User: The target is the chaperone modulatory protein CbpM from Amorphus: MSYTEDQVVATVETLSVERLRRWVAEGWIIPATGEAVLTFTEIDVARVRLVCHLTDELDVGEEAVPVILSLLDQVHGLRGELKRLAGAIERQPETVRDAIRRELEPDRTG

The starting binder is a nanobody, numbered sequentially rather than by an antibody scheme: QVQLQESGGGLVQAGGSLRLSCAASGSFFSLYLVGWYRQAPGKQREFVAISLGSFSGEAGSVKGRFTISRDNAKNTVYLQMNSLEPEDTAVYYCNVLDGWEEYWGQGTQVTVSA

Modelled complex:
Amino acid sequence: MSYTEDQVVATVETLSVERLRRWVAEGWIIPATGEAVLTFTEIDVARVRLVCHLTDELDVGEEAVPVILSLLDQVHGLRGELKRLAGAIERQPETVRDAIRRELEPDRTG
Amino acid sequence: QVQLQESGGGLVQAGGSLRLSCAASGSFFSLYLVGWYRQAPGKQREFVAISLGSFSGEAGSVKGRFTISRDNAKNTVYLQMNSLEPEDTAVYYCNVLDGWEEYWGQGTQVTVSA
Repeated sequence: MSYTEDQVVATVETLSVERLRRWVAEGWIIPATGEAVLTFTEIDVARVRLVCHLTDELDVGEEAVPVILSLLDQVHGLRGELKRLAGAIERQPETVRDAIRRELEPDRTG
Repeated sequence: QVQLQESGGGLVQAGGSLRLSCAASGSFFSLYLVGWYRQAPGKQREFVAISLGSFSGEAGSVKGRFTISRDNAKNTVYLQMNSLEPEDTAVYYCNVLDGWEEYWGQGTQVTVSA
């Protein structure tokens, strides 16, 4: 599903078109290219909504927003790597999986 | 794929408290940004609270009354709602986000009577 600028602004109550355009210009939000108008995915809208919450509700300074967004992207990448590794382990024989499980999760540690 | 199930809603008198729970299925729950939103009849969905790792924050409208917390071992996030007011009446939704994936629960009704 894709959204126009006006639809995004209508969905996120505290957002203005000027703010959205500024965030696109800053590279915080990267909508689809090659169109006569900008189009936004549902994930783009979720990202816009997050920026609004950080700045408007949680008083996060604007200078921290790109750092937070960059870190969020890194966490997403790391989780993807972990899922791939877990999948590879899951395809191993039970003896191998058990050996790995013992090494990764000793009993009590704390 | 993450599946979310909210619980803990109900009818409560003004001044009372409720604790909402959101149980998540799936791996690596601790690596998601988790939030609570609410939607009252005829209104747009409104931000309530957010948690990622040790970070948490609540919307200004509920600050001091609502607290989000998280138990990664149980894949569960909580919303403790104190000093409830009729204006808090809404369907409360749990949300999970990582910037590239987003999942919503089906919601739990909270009704605060005068």

How does it sit?

Model: It lies across a largely helical surface. In CDR1, binder F28 rests against target R79, L82, K83 and A86, while binder L33 meets target L50 and L72. Framework residues Y37 and F47 cover the area around target H53. In CDR3, binder W100 leans on target H76, and binder D98 and E102 form salt bridges with target R79 and R49, respectively. All structures and outcomes here are computed, not measured. Changes always refer to the binder, and this design is the current lead at the outset.

User: Does the L97Y variant retain, exceed or fall short of the current lead's predicted binding?

Model: It falls short, and is dropped. L97, in CDR3, only grazes target A46. With tyrosine the binder has no reliable placement, so there are no new contacts to explain the loss. A polar hydroxyl may be unwelcome on this nonpolar patch.

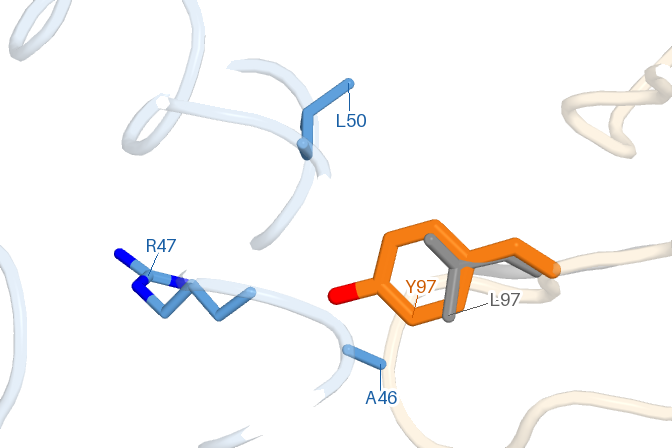
L97Y near target A46, R47 and L50, with the old side chain gray, the new one orange and target residues blue. Dashes in these pictures mark polar contacts in a single prediction; the text counts only contacts that most of the models share.

User: Does N95M/L97F compromise predicted binding?

Model: No, it is an improvement and becomes the current lead. F97 settles against target A46 and L50, while CDR3 position 95 makes no lasting contact before or after. The binder repositions, bringing its I50 onto target H53 and L58 and loosening F28's hold. The ring plausibly fills space that leucine leaves empty, though this pair cannot separate the two changes.

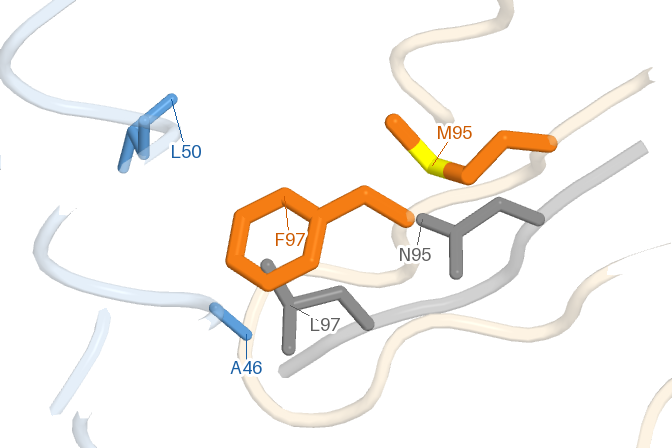
N95M/L97F with target A46 and L50.

User: How is the W100D variant expected to fare against the current lead?

Model: Far worse. W100 in CDR3 lies against target I43 and H76, and with aspartate the predicted placement becomes uncertain. A small charged group is probably a poor substitute for that broad ring, especially with target D73 nearby.

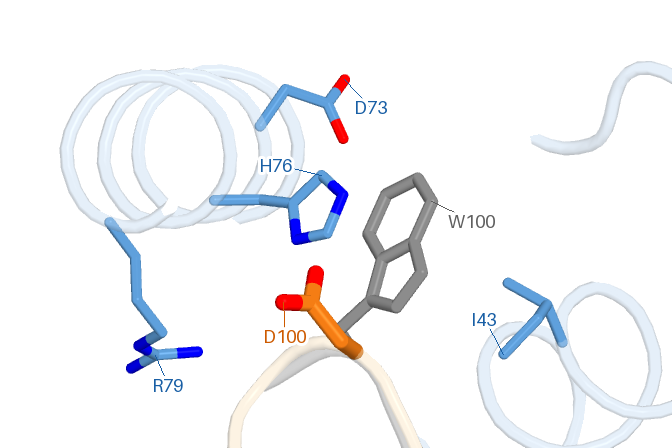
W100D laid onto the earlier pose, with target I43, D73, H76 and R79.

User: Is predicted binding stronger or weaker for I50Q/W100F?

Model: Much weaker, with no dependable pose. Glutamine puts a polar amide where CDR2's I50 meets target H53 and L58, and phenylalanine shrinks the ring that covers target I43 and H76. Either change, or both, could be responsible.

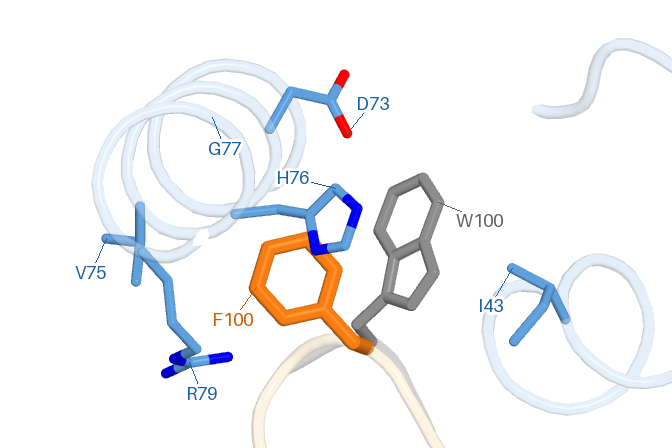
W100F laid onto the earlier pose, with target I43, D73, H76 and R79.

User: Does I50F/D98I improve or worsen predicted binding?

Model: It worsens it greatly, leaving the binder's placement unresolved. Phenylalanine may be too bulky for I50's spot by target H53 and L58. D98 has a backbone hydrogen bond to target R79, which isoleucine could in principle keep, but the negative charge near that arginine is gone. Their separate effects are unknown.

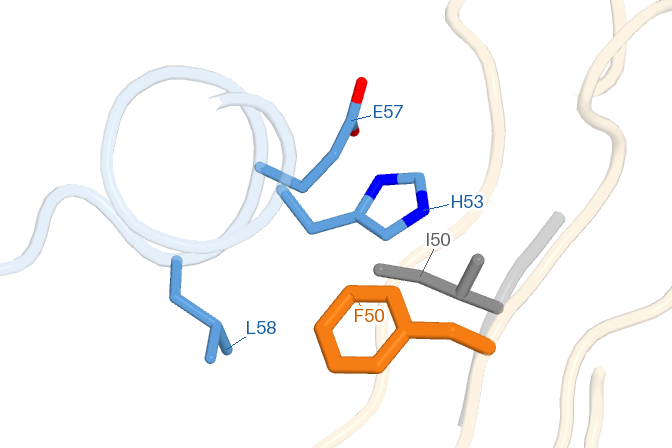
I50F with target H53, E57 and L58.

User: Does F97A retain, exceed or fall short of the current lead's modelled binding?

Model: It falls far short. Alanine removes the ring lying against target A46 and L50, and no convincing pose remains. As a lone change, it suggests that this patch needs a substantial nonpolar side chain.

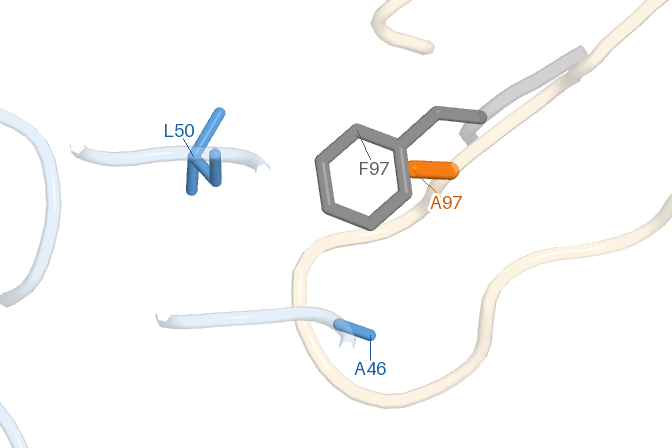
F97A with target A46 and L50.

User: Does F97Y/E102L compromise predicted binding?

Model: Yes, severely, and the pose is again uncertain. Tyrosine adds a hydroxyl by target A46 and L50, while leucine cannot make the salt bridge between CDR3's E102 and target R49. Tyrosine's earlier result makes it a suspect, but the lost charge may matter too.

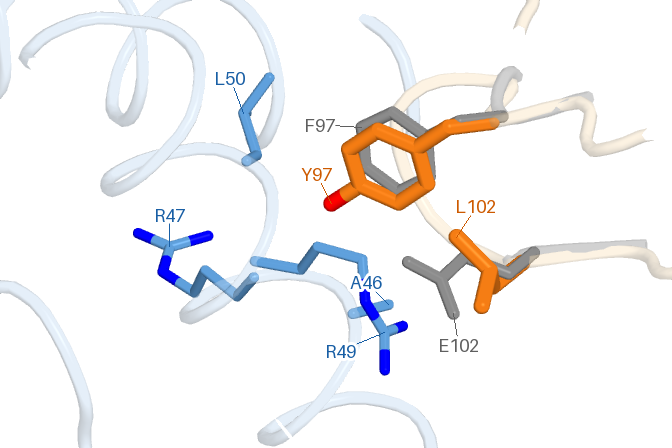
F97Y/E102L laid onto the earlier pose, with target A46, R47, R49 and L50.

User: How does the F55S variant fare in the predictions?

Model: It fares better and becomes the current lead, keeping M95 and F97. Phenylalanine and serine at this CDR2 position both just brush target L58, so the contacts do not explain the gain. A small polar residue may simply suit an exposed loop better.

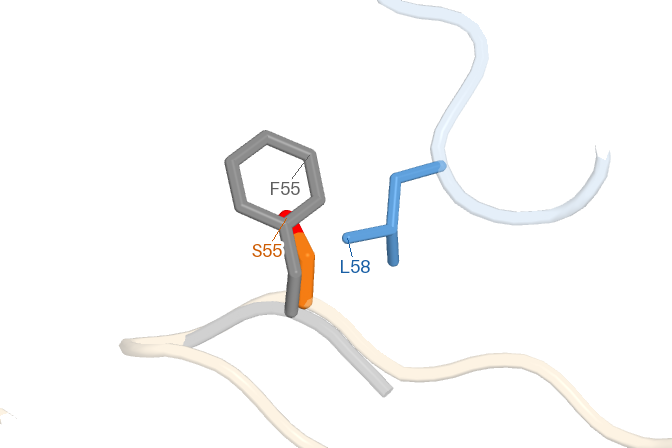
F55S with target L58.

User: Is Y32I predicted to bind more strongly or more weakly?

Model: Much more strongly, and it is carried forward as the current lead. In the previous lead, CDR1's Y32 has no consistent contact, whereas I32 nestles against target L72. Binder L33 also gains target H53, binder Y37 reaches target E13, and binder R45 hydrogen-bonds to the backbone of target T11. A compact hydrophobic side chain seems to match the leucine and help seat the wider interface.

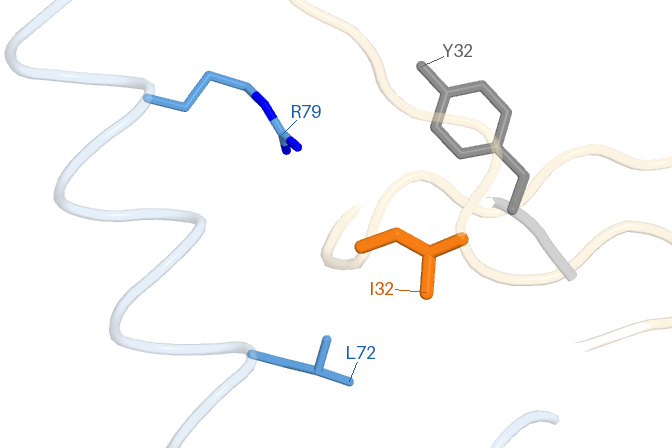
Y32I with target L72 and R79.

User: Does F28Y/M95Q improve or worsen modelled binding?

Model: It worsens it sharply. In the current lead, F28 is back against target R79, L82, K83 and A86, with a backbone hydrogen bond to R79. Tyrosine keeps only L82 and A86. Glutamine loses M95's faint touch on target R49, and binder L33 and Y37 come away from target H53. The added hydroxyl may disturb the CDR1 fit, but neither change is isolated.

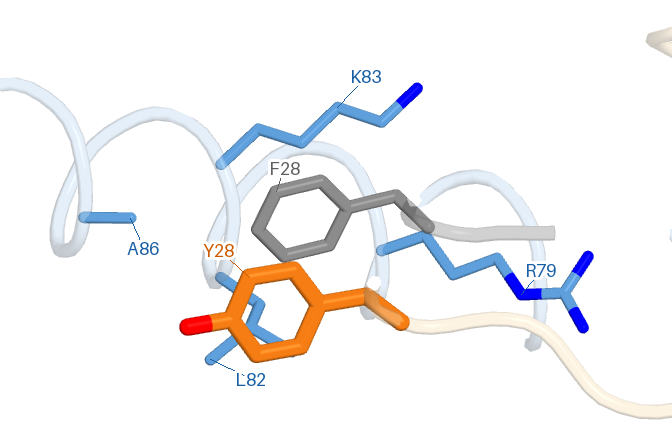
F28Y with target R79, L82, K83 and A86.

User: Does S30D retain, exceed or fall short of the current lead's predicted binding?

Model: It roughly retains it, so the lead stays as it is. CDR1's S30 hydrogen-bonds to target R79, and aspartate does so through its backbone instead, while binder F97 loses a contact with target L72. No salt bridge appears, so placing an acid near an arginine does not guarantee a gain.

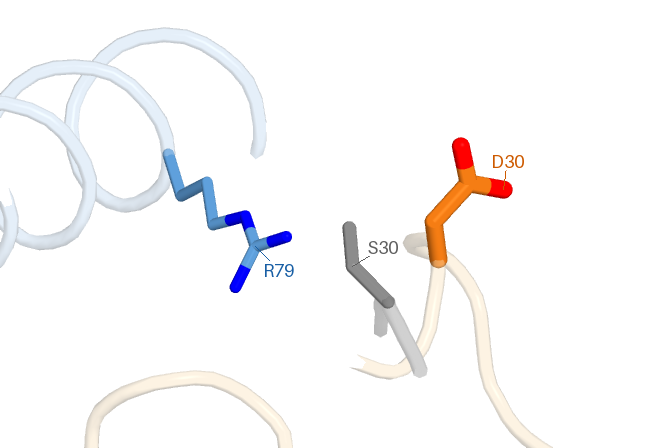
S30D with target R79.

User: Does S56G/F97L compromise predicted binding?

Model: Yes, badly. F97 spans target A46, L50 and L72, but leucine holds only L50. CDR2 position 56 skims target L58 either way. Binder W100 moves onto target A46, R47 and L50, and binder D98 loses its backbone bond to target R79. CDR3 appears to rearrange around the smaller side chain, though glycine's flexibility could contribute.

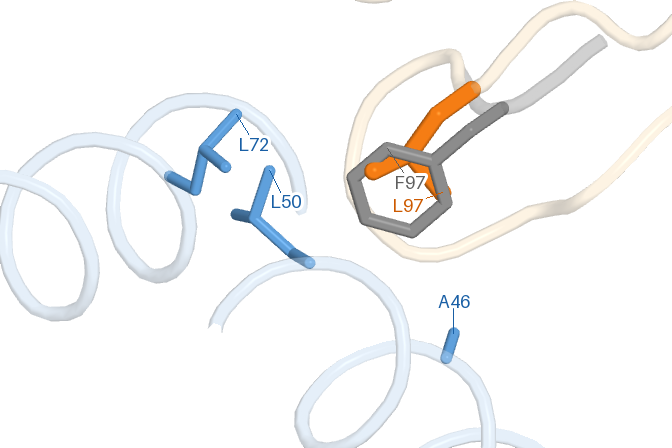
F97L, from the S56G/F97L variant, with target A46, L50 and L72.

User: How is F97L alone expected to fare?

Model: Worse, though less drastically. Leucine gives up the ring's contacts with target L50 and L72 and scarcely reaches A46. The contacts that binder L33, Y37 and R45 gained with Y32I also disappear. This isolates the value of phenylalanine over leucine, and hints that S56G adds its own cost in the pair.

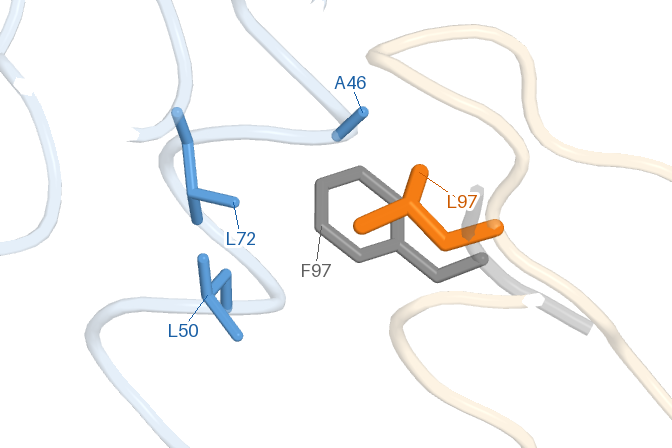
F97L with target A46, L50 and L72.

User: Is predicted binding stronger or weaker with F29E?

Model: Neither; it is about equal, and the change is not kept. F29 in CDR1 only brushes target R79, and glutamate finds no regular partner. Binder F97 loses target L72, at little apparent cost. Position 29 probably tolerates charge because it lies at the margin of the interface.

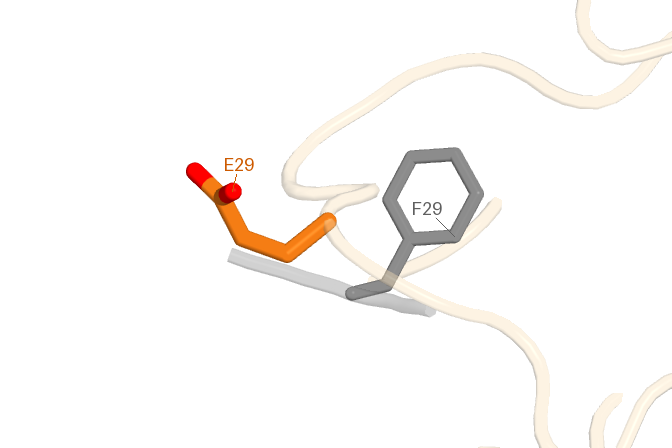
F29E, with the old binder laid onto the new pose and no target residue close enough to draw.

User: Does S30Q/G99Y improve or worsen predicted binding?

Model: It worsens it considerably. Glutamine loses S30's hydrogen bond to target R79. In CDR3, G99 hardly meets target L72, whereas tyrosine presses against target L72, D73 and H76 and hydrogen-bonds to the backbone of the first two. Yet binder Y37 leaves target E13, R49 and H53 for E57. The new bulk may lever the framework out of place, although glutamine could share the blame.

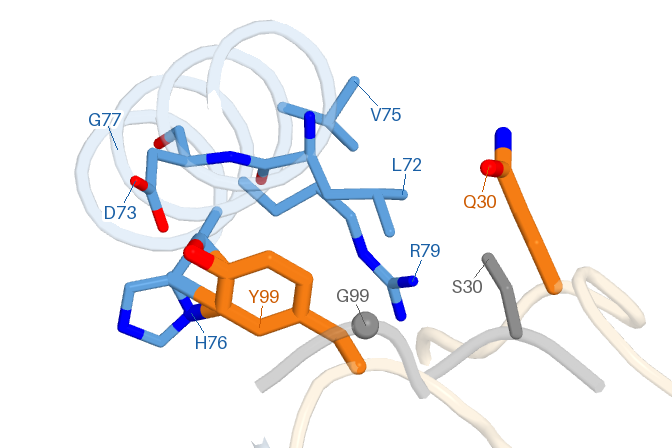
S30Q/G99Y with target L72, D73, H76 and R79.

User: Does S30G/L52R retain, exceed or fall short of the current lead's computed binding?

Model: It falls far short, with no trustworthy placement. Glycine removes the serine hydroxyl near target R79, and arginine puts a charge where CDR2's L52 rests on target L58. Since position 30 tolerates aspartate, the arginine is a reasonable suspect, but glycine could also loosen CDR1.

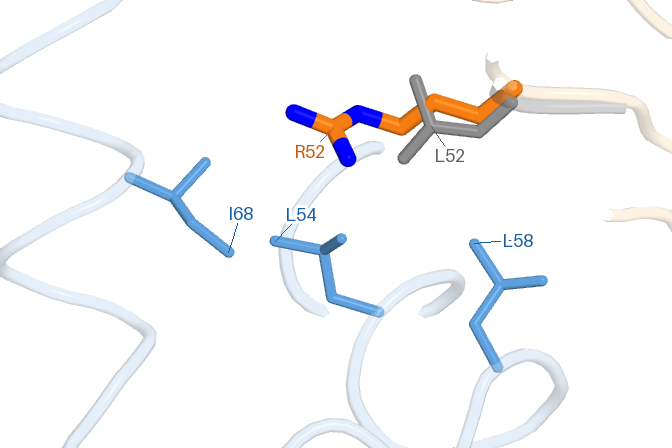
L52R laid onto the earlier pose, with target L54, L58 and I68.

User: Does I50E compromise predicted binding?

Model: Yes, heavily. I50 sits against target H53, E57 and L58. Glutamate instead forms a salt bridge with target R49 and a hydrogen bond with H53, but the binder moves, and its L33 and Y37 lose contacts. The new polar bonds apparently cannot repay the loss of a snug hydrophobic fit.

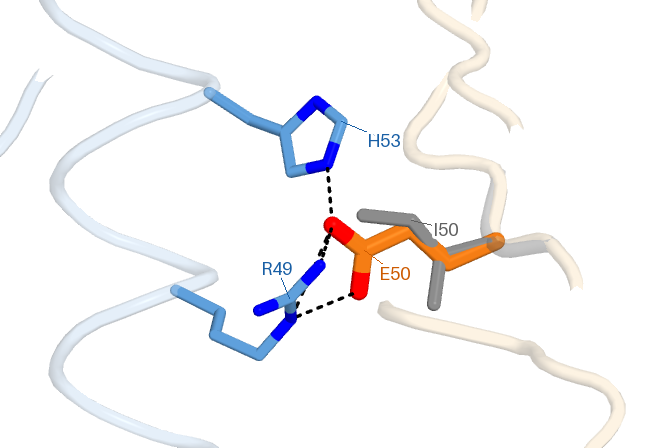
I50E with target R49 and H53, with the old binder laid onto the new pose.

User: How does W100G/E101D fare in the predictions?

Model: It fares worse. W100 covers target I43 and H76, and its CDR3 neighbour E101 also lies against I43. Glycine and aspartate leave only glancing contacts there, and binder Y37 loses target E13 and R49. Reduced coverage is a likely cause, though it cannot be assigned to one change.

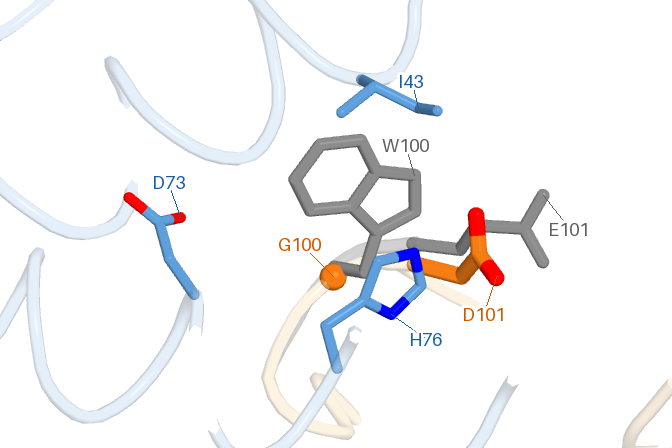
W100G/E101D with target I43, D73 and H76.

User: Which design is best overall, and what does this target want from a binder?

Model: The best carries Y32I/F55S/N95M/L97F. It is predicted to bind far better than the start, with a confidently modelled interface: QVQLQESGGGLVQAGGSLRLSCAASGSFFSLILVGWYRQAPGKQREFVAISLGSSSGEAGSVKGRFTISRDNAKNTVYLQMNSLEPEDTAVYYCMVFDGWEEYWGQGTQVTVSA

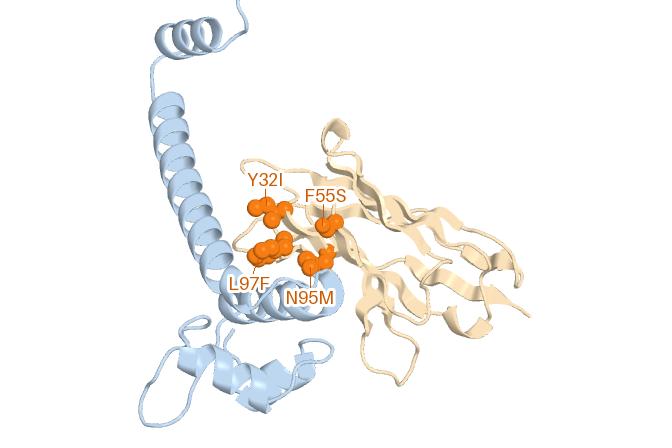
The final complex, with the target pale blue, the binder pale orange and side chains that differ from the start as orange spheres.

The predictions favor well-fitted nonpolar side chains at the core: phenylalanine at binder 97 across target A46, L50 and L72, isoleucine at 32 against target L72, isoleucine at 50 by target H53 and L58, and tryptophan at 100 over target I43 and H76.

Around them, the favored design keeps binder F28 along target R79 to A86, L52 on target L58, Y37 on target H53, and the acids D98 and E102 paired with target R79 and R49. Support for these is less direct, since none is changed alone. At the binder's edges, serine is preferred to phenylalanine at 55, and 29 and 30 each tolerate an acid.

The predictions disfavor shrinking binder 97 or giving it a hydroxyl, and placing an acid at 50 or 100. Bulk at 99 and charge at 52 also look risky, on the evidence of paired changes. Above all, they disfavor new local contacts that come at the expense of the binder's overall seating.